The target is a DUF6794 domain-containing protein.

Target sequence: MNKFLTPDEIAAVVFSRMNESDLNAVRTDAPTAEDMIRYHHGIGTSIRNEFGLWDAGNPHVKVDAAPNAQGVIDDPMFPDQVSHEILKKVWALVQTKTAA

Starting binder sequence: MSEEELIALKLAFKYIDNYIAEKAGLLGQLPSQYGIITKKQYKKIRKEAEKEVLEKYKDKLKKMSPKSRKKFLKMIKERLRLIDENMKYYNIR

Modelled complex:
């Protein structure tokens, strides 16, 4: 296992920590996956810190936007983008638990 | 901006986020645990965060070209504005 968990693995860890009150808060306050943005500066901040999303060596937060391999730029917003995707994965897990 | 300057900007974003989340009582908490601070308390924390990040990076800012310094400062202000928007998005009824 590498040093950095994948976004799917991180979402599973975060979901595993949520009690029923946490699940209900998400169900009530985030009717769509994109509404998870409301947690960007709470849970999202904690995700970015705990799971190494600020770390230069984390392969899951670098996006090669250039046509060539030398053009990779470390976008300051990549940690935000990855943590938002993780929060949307947590949202999906919450929906799965409540599926009838 | 150079790669070194972008790394510094990323770390400044981390610093701002952590300063505000810690002072607002959000760091390490799940949705059912959030304490909600007042708008006045947030304004104070937000002003402090801006002052502290600029002090923390003052020496790096001095070494940047005028163009890079202007962009760095603009990006800091944009980060703070994003946080303001996200904090307000779900508080208006």
């Amino acid at each position: 296992m590498n040093k950095f968990l994948t976004p799917d693995e991180i979402a599973a860890v975060v979901f595993s920590r949520m009690n029923e009150s946490d699940l209900n808060a998400v169900r009530t306050d985030a009717p769509t996956a994109e509404d998870m943005i409301r947690y960007h500066h709470g849970i999202g901040t904690s995700i970015r810190n705990e799971f190494g999303l600020w770390d230069a060596g984390n392969p899951h937060v670098k996006v090669d936007a250039a046509p060539n391999a030398q053009g990779v730029i470390d976008d300051p917003m990549f940690p935000d983008q990855v943590s938002h995707e993780i929060l949307k994965k947590v949202w999906a897990l919450v929906q799965t638990k409540t599926a009838a | 901006m150079s790669e070194e300057e972008l790394i510094a900007l990323k770390l400044a974003f981390k610093y701002i986020d952590n300063y505000i989340a810690e002072k607002a009582g959000l760091l390490g908490q799940l949705p059912s645990q959030y304490g909600i601070i007042t708008k006045k308390q947030y304004k104070k924390i937000r002003k402090e965060a801006e002052k502290e990040v600029l002090e923390k990076y003052k020496d790096k800012l001095k070494k940047m070209s005028p163009k890079s310094r202007k962009k760095f400062l603009k990006m800091i202000k944009e980060r703070l504005r994003l946080i303001d928007e996200n904090m307000k998005y779900y508080n208006i009824r």

All structures and effects described here are model predictions, and none has been tested by experiment.

## Candidate 1

On this prediction, I7V, R79M and I83F together leave binding about the same. In the binder's third helix, Met79 gives up arginine's salt bridge to target Asp80 but also escapes like-charged target Arg48, which may compensate. Phe83 packs against target His41 as isoleucine did, and Val7, in the first helix, loses a marginal contact. The pose shifts, and the starting design remains the running best.

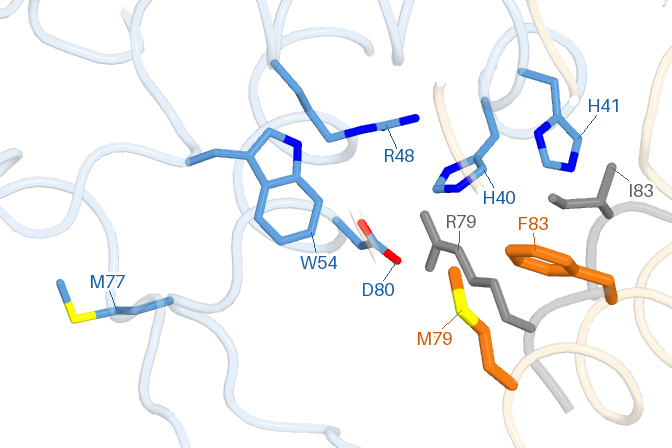
R79M and I83F (old side chains gray, new ones orange) near target His41, Arg48 and Asp80 (blue). In every panel, a dashed line is a polar contact in that particular model; the discussion ignores those that don't recur across predictions.

## Candidate 2

The complex bearing L9I is likely about as tight as with the running best. Either isomer packs from the first helix against target Pro76, suggesting that this hydrophobic contact tolerates a change in branching.

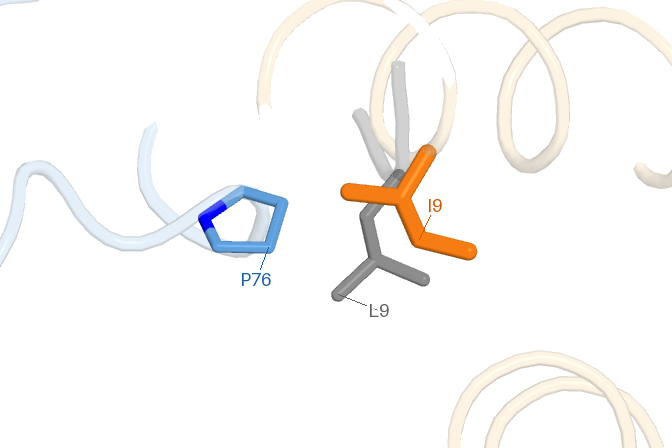
L9I beside target Pro76.

## Candidate 3

The L6F variant's affinity is estimated to be close to that of the running best. Leucine in the first helix rests on target Pro76, whereas the larger ring only grazes it and target Asp74, so this packing appears dispensable.

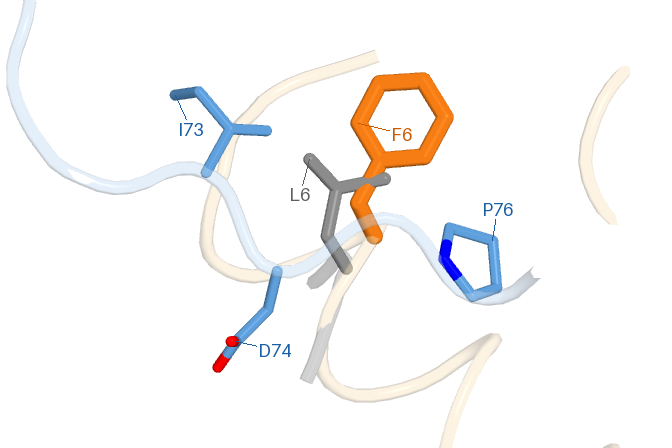
L6F near target Ile73, Asp74 and Pro76.

## Candidate 4

Q33S is predicted to give a better binder, and becomes the running best. Neither glutamine nor serine at this loop position holds a steady target contact. Nearby, however, binder Leu27 gains packing on target Thr45, and binder Pro31 on target Met18, so the benefit may arise indirectly from how the loop settles.

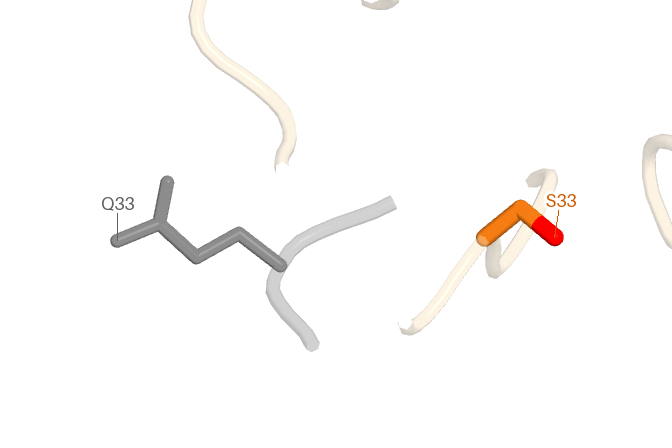
Q33S, with the old binder laid onto the new pose and no target residue close enough to draw.

## Candidate 5

N18D, I83T and E85K, applied together, yield predicted binding equivalent to the running best. Asp18, in the first helix, retains the hydrogen bond to target Asn49. In the third, the smaller Thr83 still meets target His41, and position 85 stays off the target with either charge. Serine at 33 remains the only substitution carried forward.

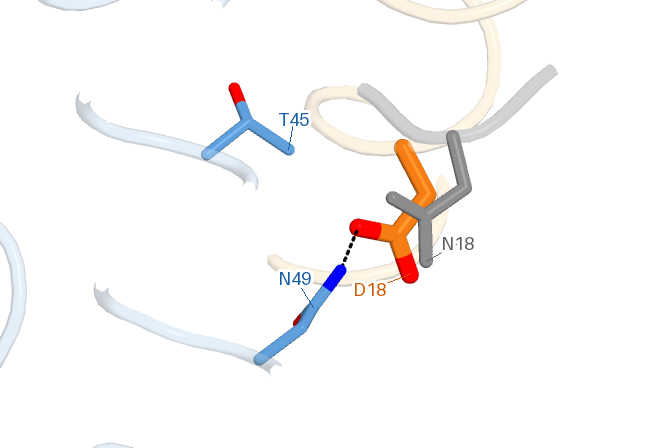
N18D near target Thr45 and Asn49.

## Candidate 6

On this prediction, D17N, L26E and N86P make binding much weaker. No reliable pose emerges, so only the old contacts offer clues. Binder Asp17, in the first helix, forms a salt bridge with target Arg48 that neutral asparagine cannot. Binder Asn86 hydrogen-bonds to the backbone of target Ile37 and His41, which proline cannot do, and proline may also distort the third helix. Loop residue Leu26 has only marginal contacts. The individual effects cannot be separated.

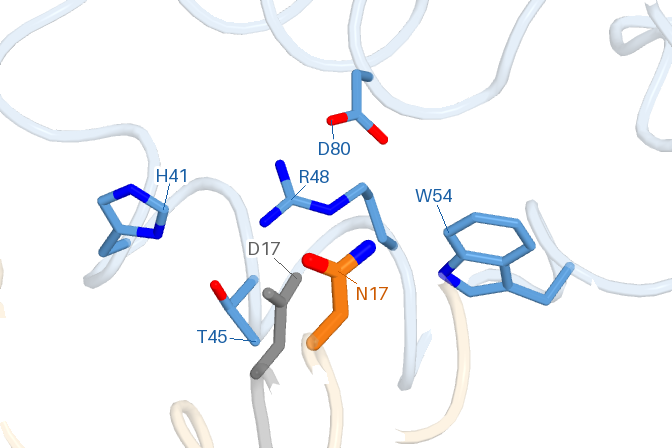
D17N near target Thr45, Arg48 and Asp80.

## Candidate 7

The complex bearing A21I, R79H and N86L is likely far looser than with the running best. Ile21, in the first helix, adds packing on target His41 and Thr45, but His79 loses the salt bridge, and Leu86 trades its hydrogen bonds for packing on target Ile37, His40 and His41. The pose shifts. Added hydrophobic contact may not repay the lost polar bonds, although no substitution is isolated.

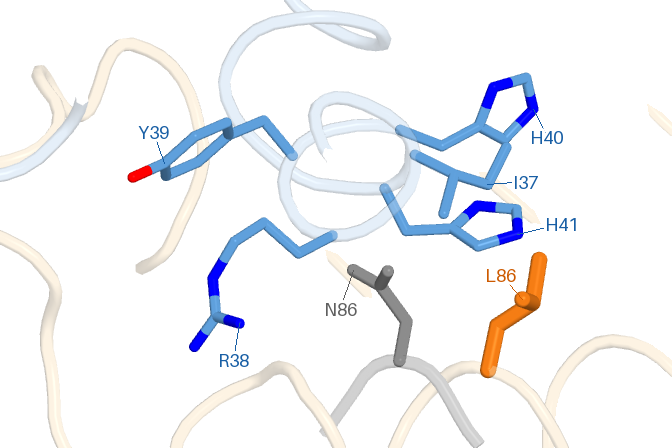
N86L against target Ile37, His40 and His41.

## Candidate 8

With N18D alone, affinity is estimated to be lower than that of the running best. The hydrogen bond to target Asn49 survives, while binder Asn86 loses its bonds to the target backbone. Local contacts do not explain the decline, and the companion substitutions in candidate 5 may have offset it.

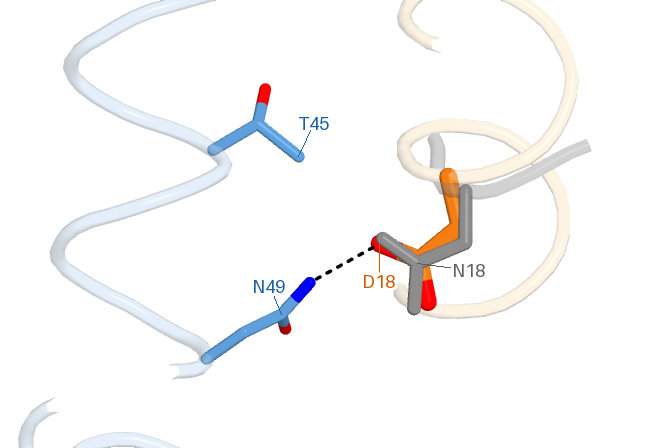
N18D beside target Asn49 and Thr45.

## Candidate 9

I76V is predicted to be a neutral change. Neither side chain at this third-helix position engages the target steadily, which is consistent with removing a methyl group at little cost.

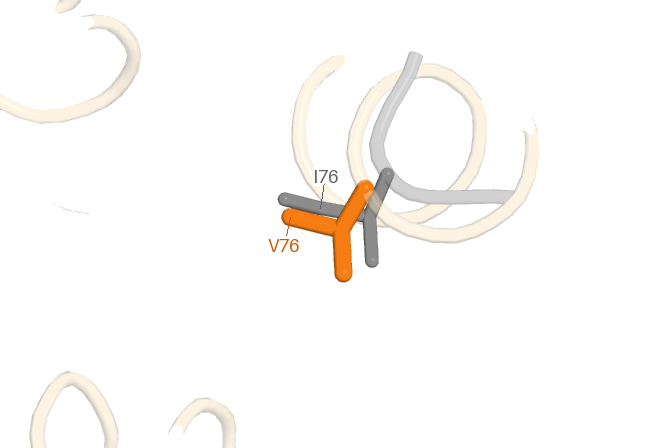
I76V, with no target residue close enough to draw.

## Candidate 10

A21L, S32K and R79N, applied together, yield a far looser predicted binder, with no dependable pose. Binder Ala21 lies at the edge of target Thr45, and loop residue Ser32 grazes target Asp22 and Ala25, so larger side chains could crowd either site. Asn79 also cannot form arginine's salt bridge. Which change matters most is unresolved.

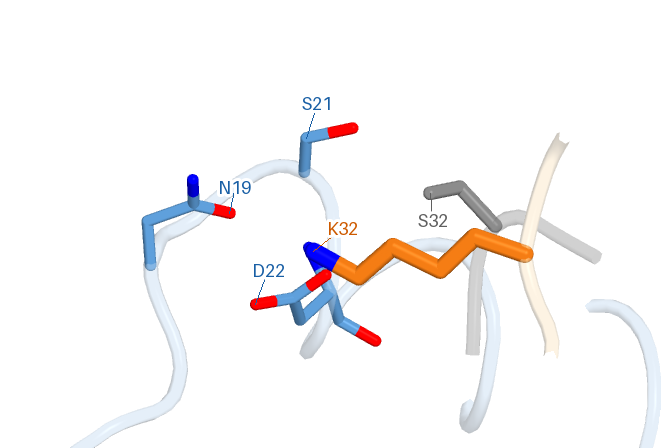
S32K, laid onto the earlier design's pose, near target Asn19, Ser21 and Asp22.

## Candidate 11

On this prediction, F13Y, K14M and I83L make binding weaker. In the first helix, Phe13 packs on target Trp54, Pro76 and Met77, whereas tyrosine lies against target Ile73 and Phe78 in a shifted pose. Met14 retains lysine's contact with target Trp54, and Leu83 only brushes target His41. Poorer packing is a plausible cause, but cannot be assigned to one position.

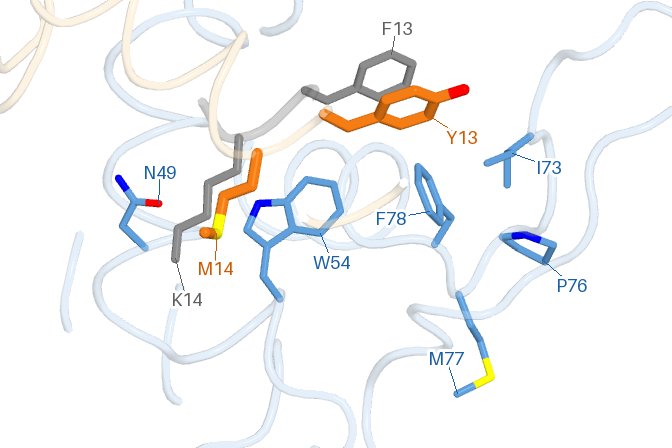
F13Y and K14M near target Trp54, Ile73, Pro76 and Phe78.

## Candidate 12

The complex bearing L6E, K10M and L30N is likely about as tight as with the running best. In the first helix, Glu6 leaves target Pro76 and approaches like-charged target Asp64. Met10 lacks lysine's salt bridge to target Asp74 but packs on target Trp54 and Val63. In the loop, Asn30 gives up leucine's packing on target Arg17 and Asp22. New contacts in the shifted pose, including binder Met75 on target Pro67, may balance these losses.

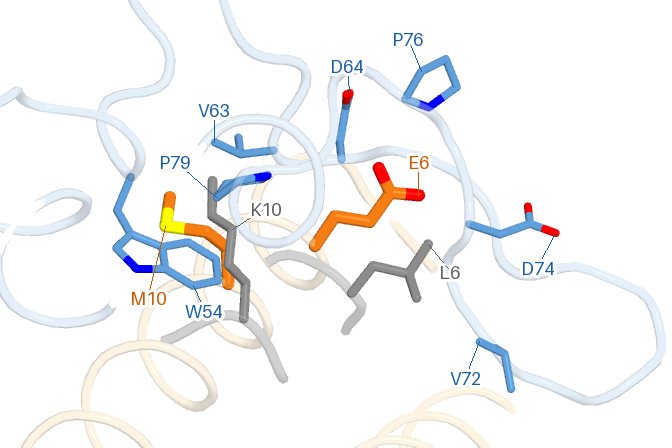
K10M and L6E near target Trp54, Val63, Asp64 and Asp74.

## Candidate 13

With F13L, N18Q and L26I, affinity is estimated to be far lower than that of the running best. Leu13 keeps no steady contact where phenylalanine packed on the target, while Gln18 still hydrogen-bonds to target Asn49 and Ile26 settles against target Gly42. The missing aromatic ring is a possible cause, though it is not tested alone.

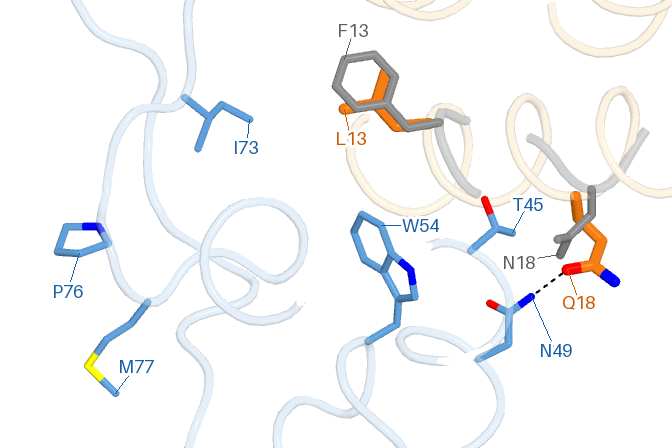
F13L and N18Q near target Asn49, Trp54, Pro76 and Met77.

## Candidate 14

E3D, K10E and Y89Q are together predicted to be neutral. The pose shifts, and Glu10 exchanges the salt bridge with target Asp74 for hydrogen bonds to the backbone of target Asp64 and Ala65, with packing on target Val63, Ile73 and Phe78. Asp3, in the same helix, still faces a like charge, and Gln89, in the third, loses tyrosine's packing on target Arg38. Position 10 apparently needs no positive charge.

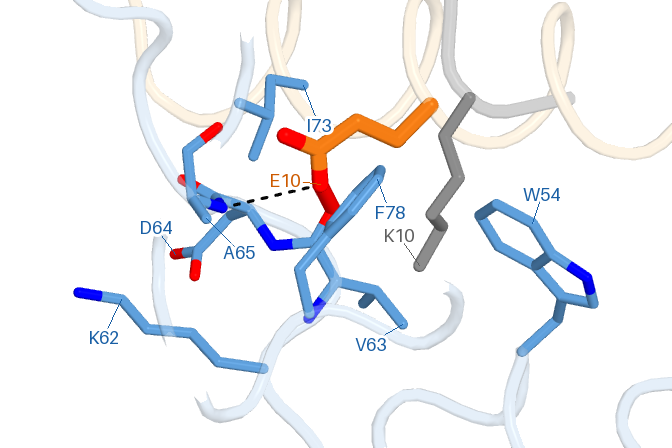
K10E near target Val63, Asp64, Ala65 and Phe78.

## Candidate 15

N18Q, applied alone, yields a looser predicted binder. Glutamine keeps the amide but adds a methylene, and here makes only faint contact with target Asn49 in place of a hydrogen bond. Since it does form that bond in candidate 13, the longer side chain may simply hold it less reliably.

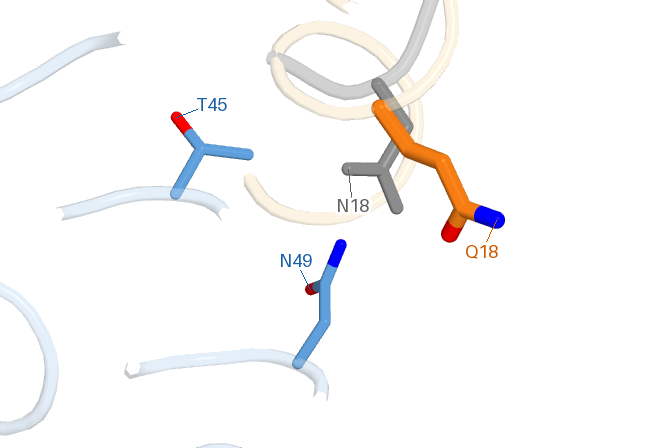
N18Q near target Thr45 and Asn49.

## Candidate 16

On this prediction, N18I, A21G and R79N make binding much weaker. Ile18 touches target Asn49 but cannot hydrogen-bond to it through its side chain, Gly21 may destabilize the first helix, and Asn79 has no steady contact. The lost salt bridge at 79 is unlikely to be the whole explanation, since candidate 1 tolerates that loss.

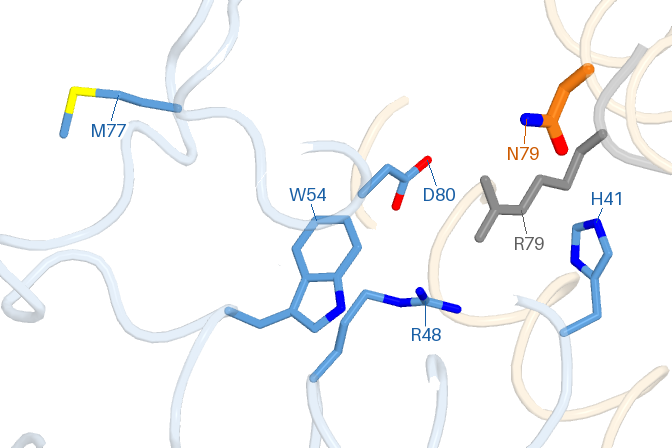
R79N near target Arg48 and Asp80.

## Candidate 17

The complex bearing L6K, K10A and P31W is likely far tighter than with the running best, and this design takes its place. In the loop, Trp31 keeps proline's contacts with target Met18, Asp22, Val26, Tyr39 and Ile43, and also reaches target Val14, Met36, Leu87 and Val90. The large indole appears to fill a mostly hydrophobic pocket that proline only partly occupies.

The pose also shifts. Lys6 lies against target Asp64 and Ala66, instead of Pro76, while Ala10 forgoes the salt bridge and fits against target Trp54, Val63 and Phe78. Tryptophan offers the most evident explanation, but no variant separates it from these changes.

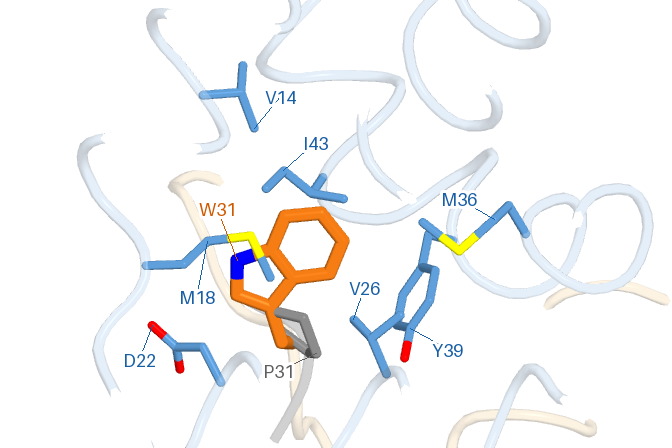
P31W among target Val14, Met18, Val26, Met36, Tyr39 and Ile43.

## Candidate 18

The L27S variant's affinity is estimated to be far lower than that of the running best. Leucine in the loop packs on target Thr45, whereas serine merely skims target Ser46, and the first helix loses contacts with target Asp64. Leucine's nonpolar bulk may therefore help seat both the loop and the binder as a whole.

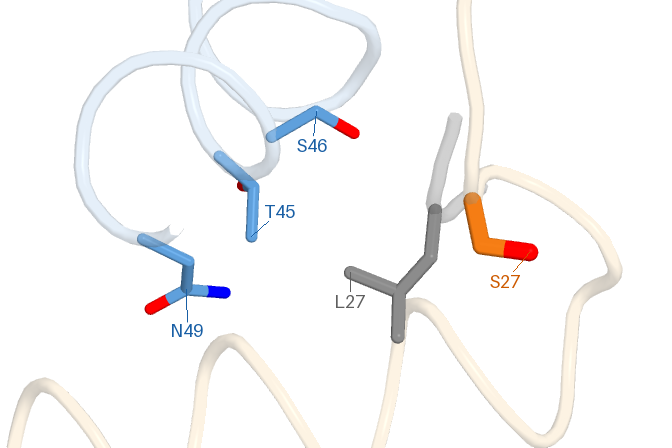
L27S near target Thr45, Ser46 and Asn49.

## What the predictions favor

The best design overall is candidate 17, which carries L6K, K10A, P31W and Q33S and is predicted to bind far better than the starting design.

Final binder sequence: MSEEEKIALALAFKYIDNYIAEKAGLLGQLWSSYGIITKKQYKKIRKEAEKEVLEKYKDKLKKMSPKSRKKFLKMIKERLRLIDENMKYYNIR

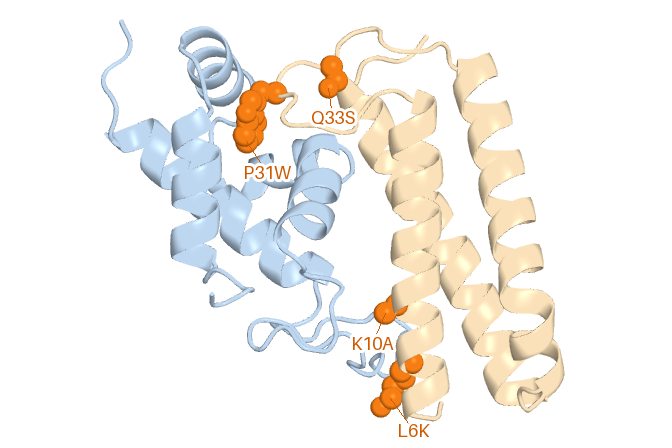
The final complex, with the target pale blue, the binder pale orange and side chains that differ from the start as orange spheres.

Single substitutions give the clearest guidance: the predictions favor leucine over serine at binder position 27, against target Thr45; asparagine over aspartate or glutamine at 18, facing target Asn49; and serine over glutamine at 33.

Combined substitutions suggest a large aromatic residue at binder position 31, in the pocket lined by target Val14, Met36, Leu87 and Val90, together with lysine at 6 and alanine at 10. They also support retaining binder Phe13 for nonpolar packing, Asp17 opposite target Arg48, and Asn86 for hydrogen bonds to the target backbone. Positions 9 and 76 tolerate conservative changes. Proline or leucine at 86, replacements for Ala21, and lysine at 32 appear only in designs predicted to bind far more weakly and are best avoided, although their individual costs remain unknown.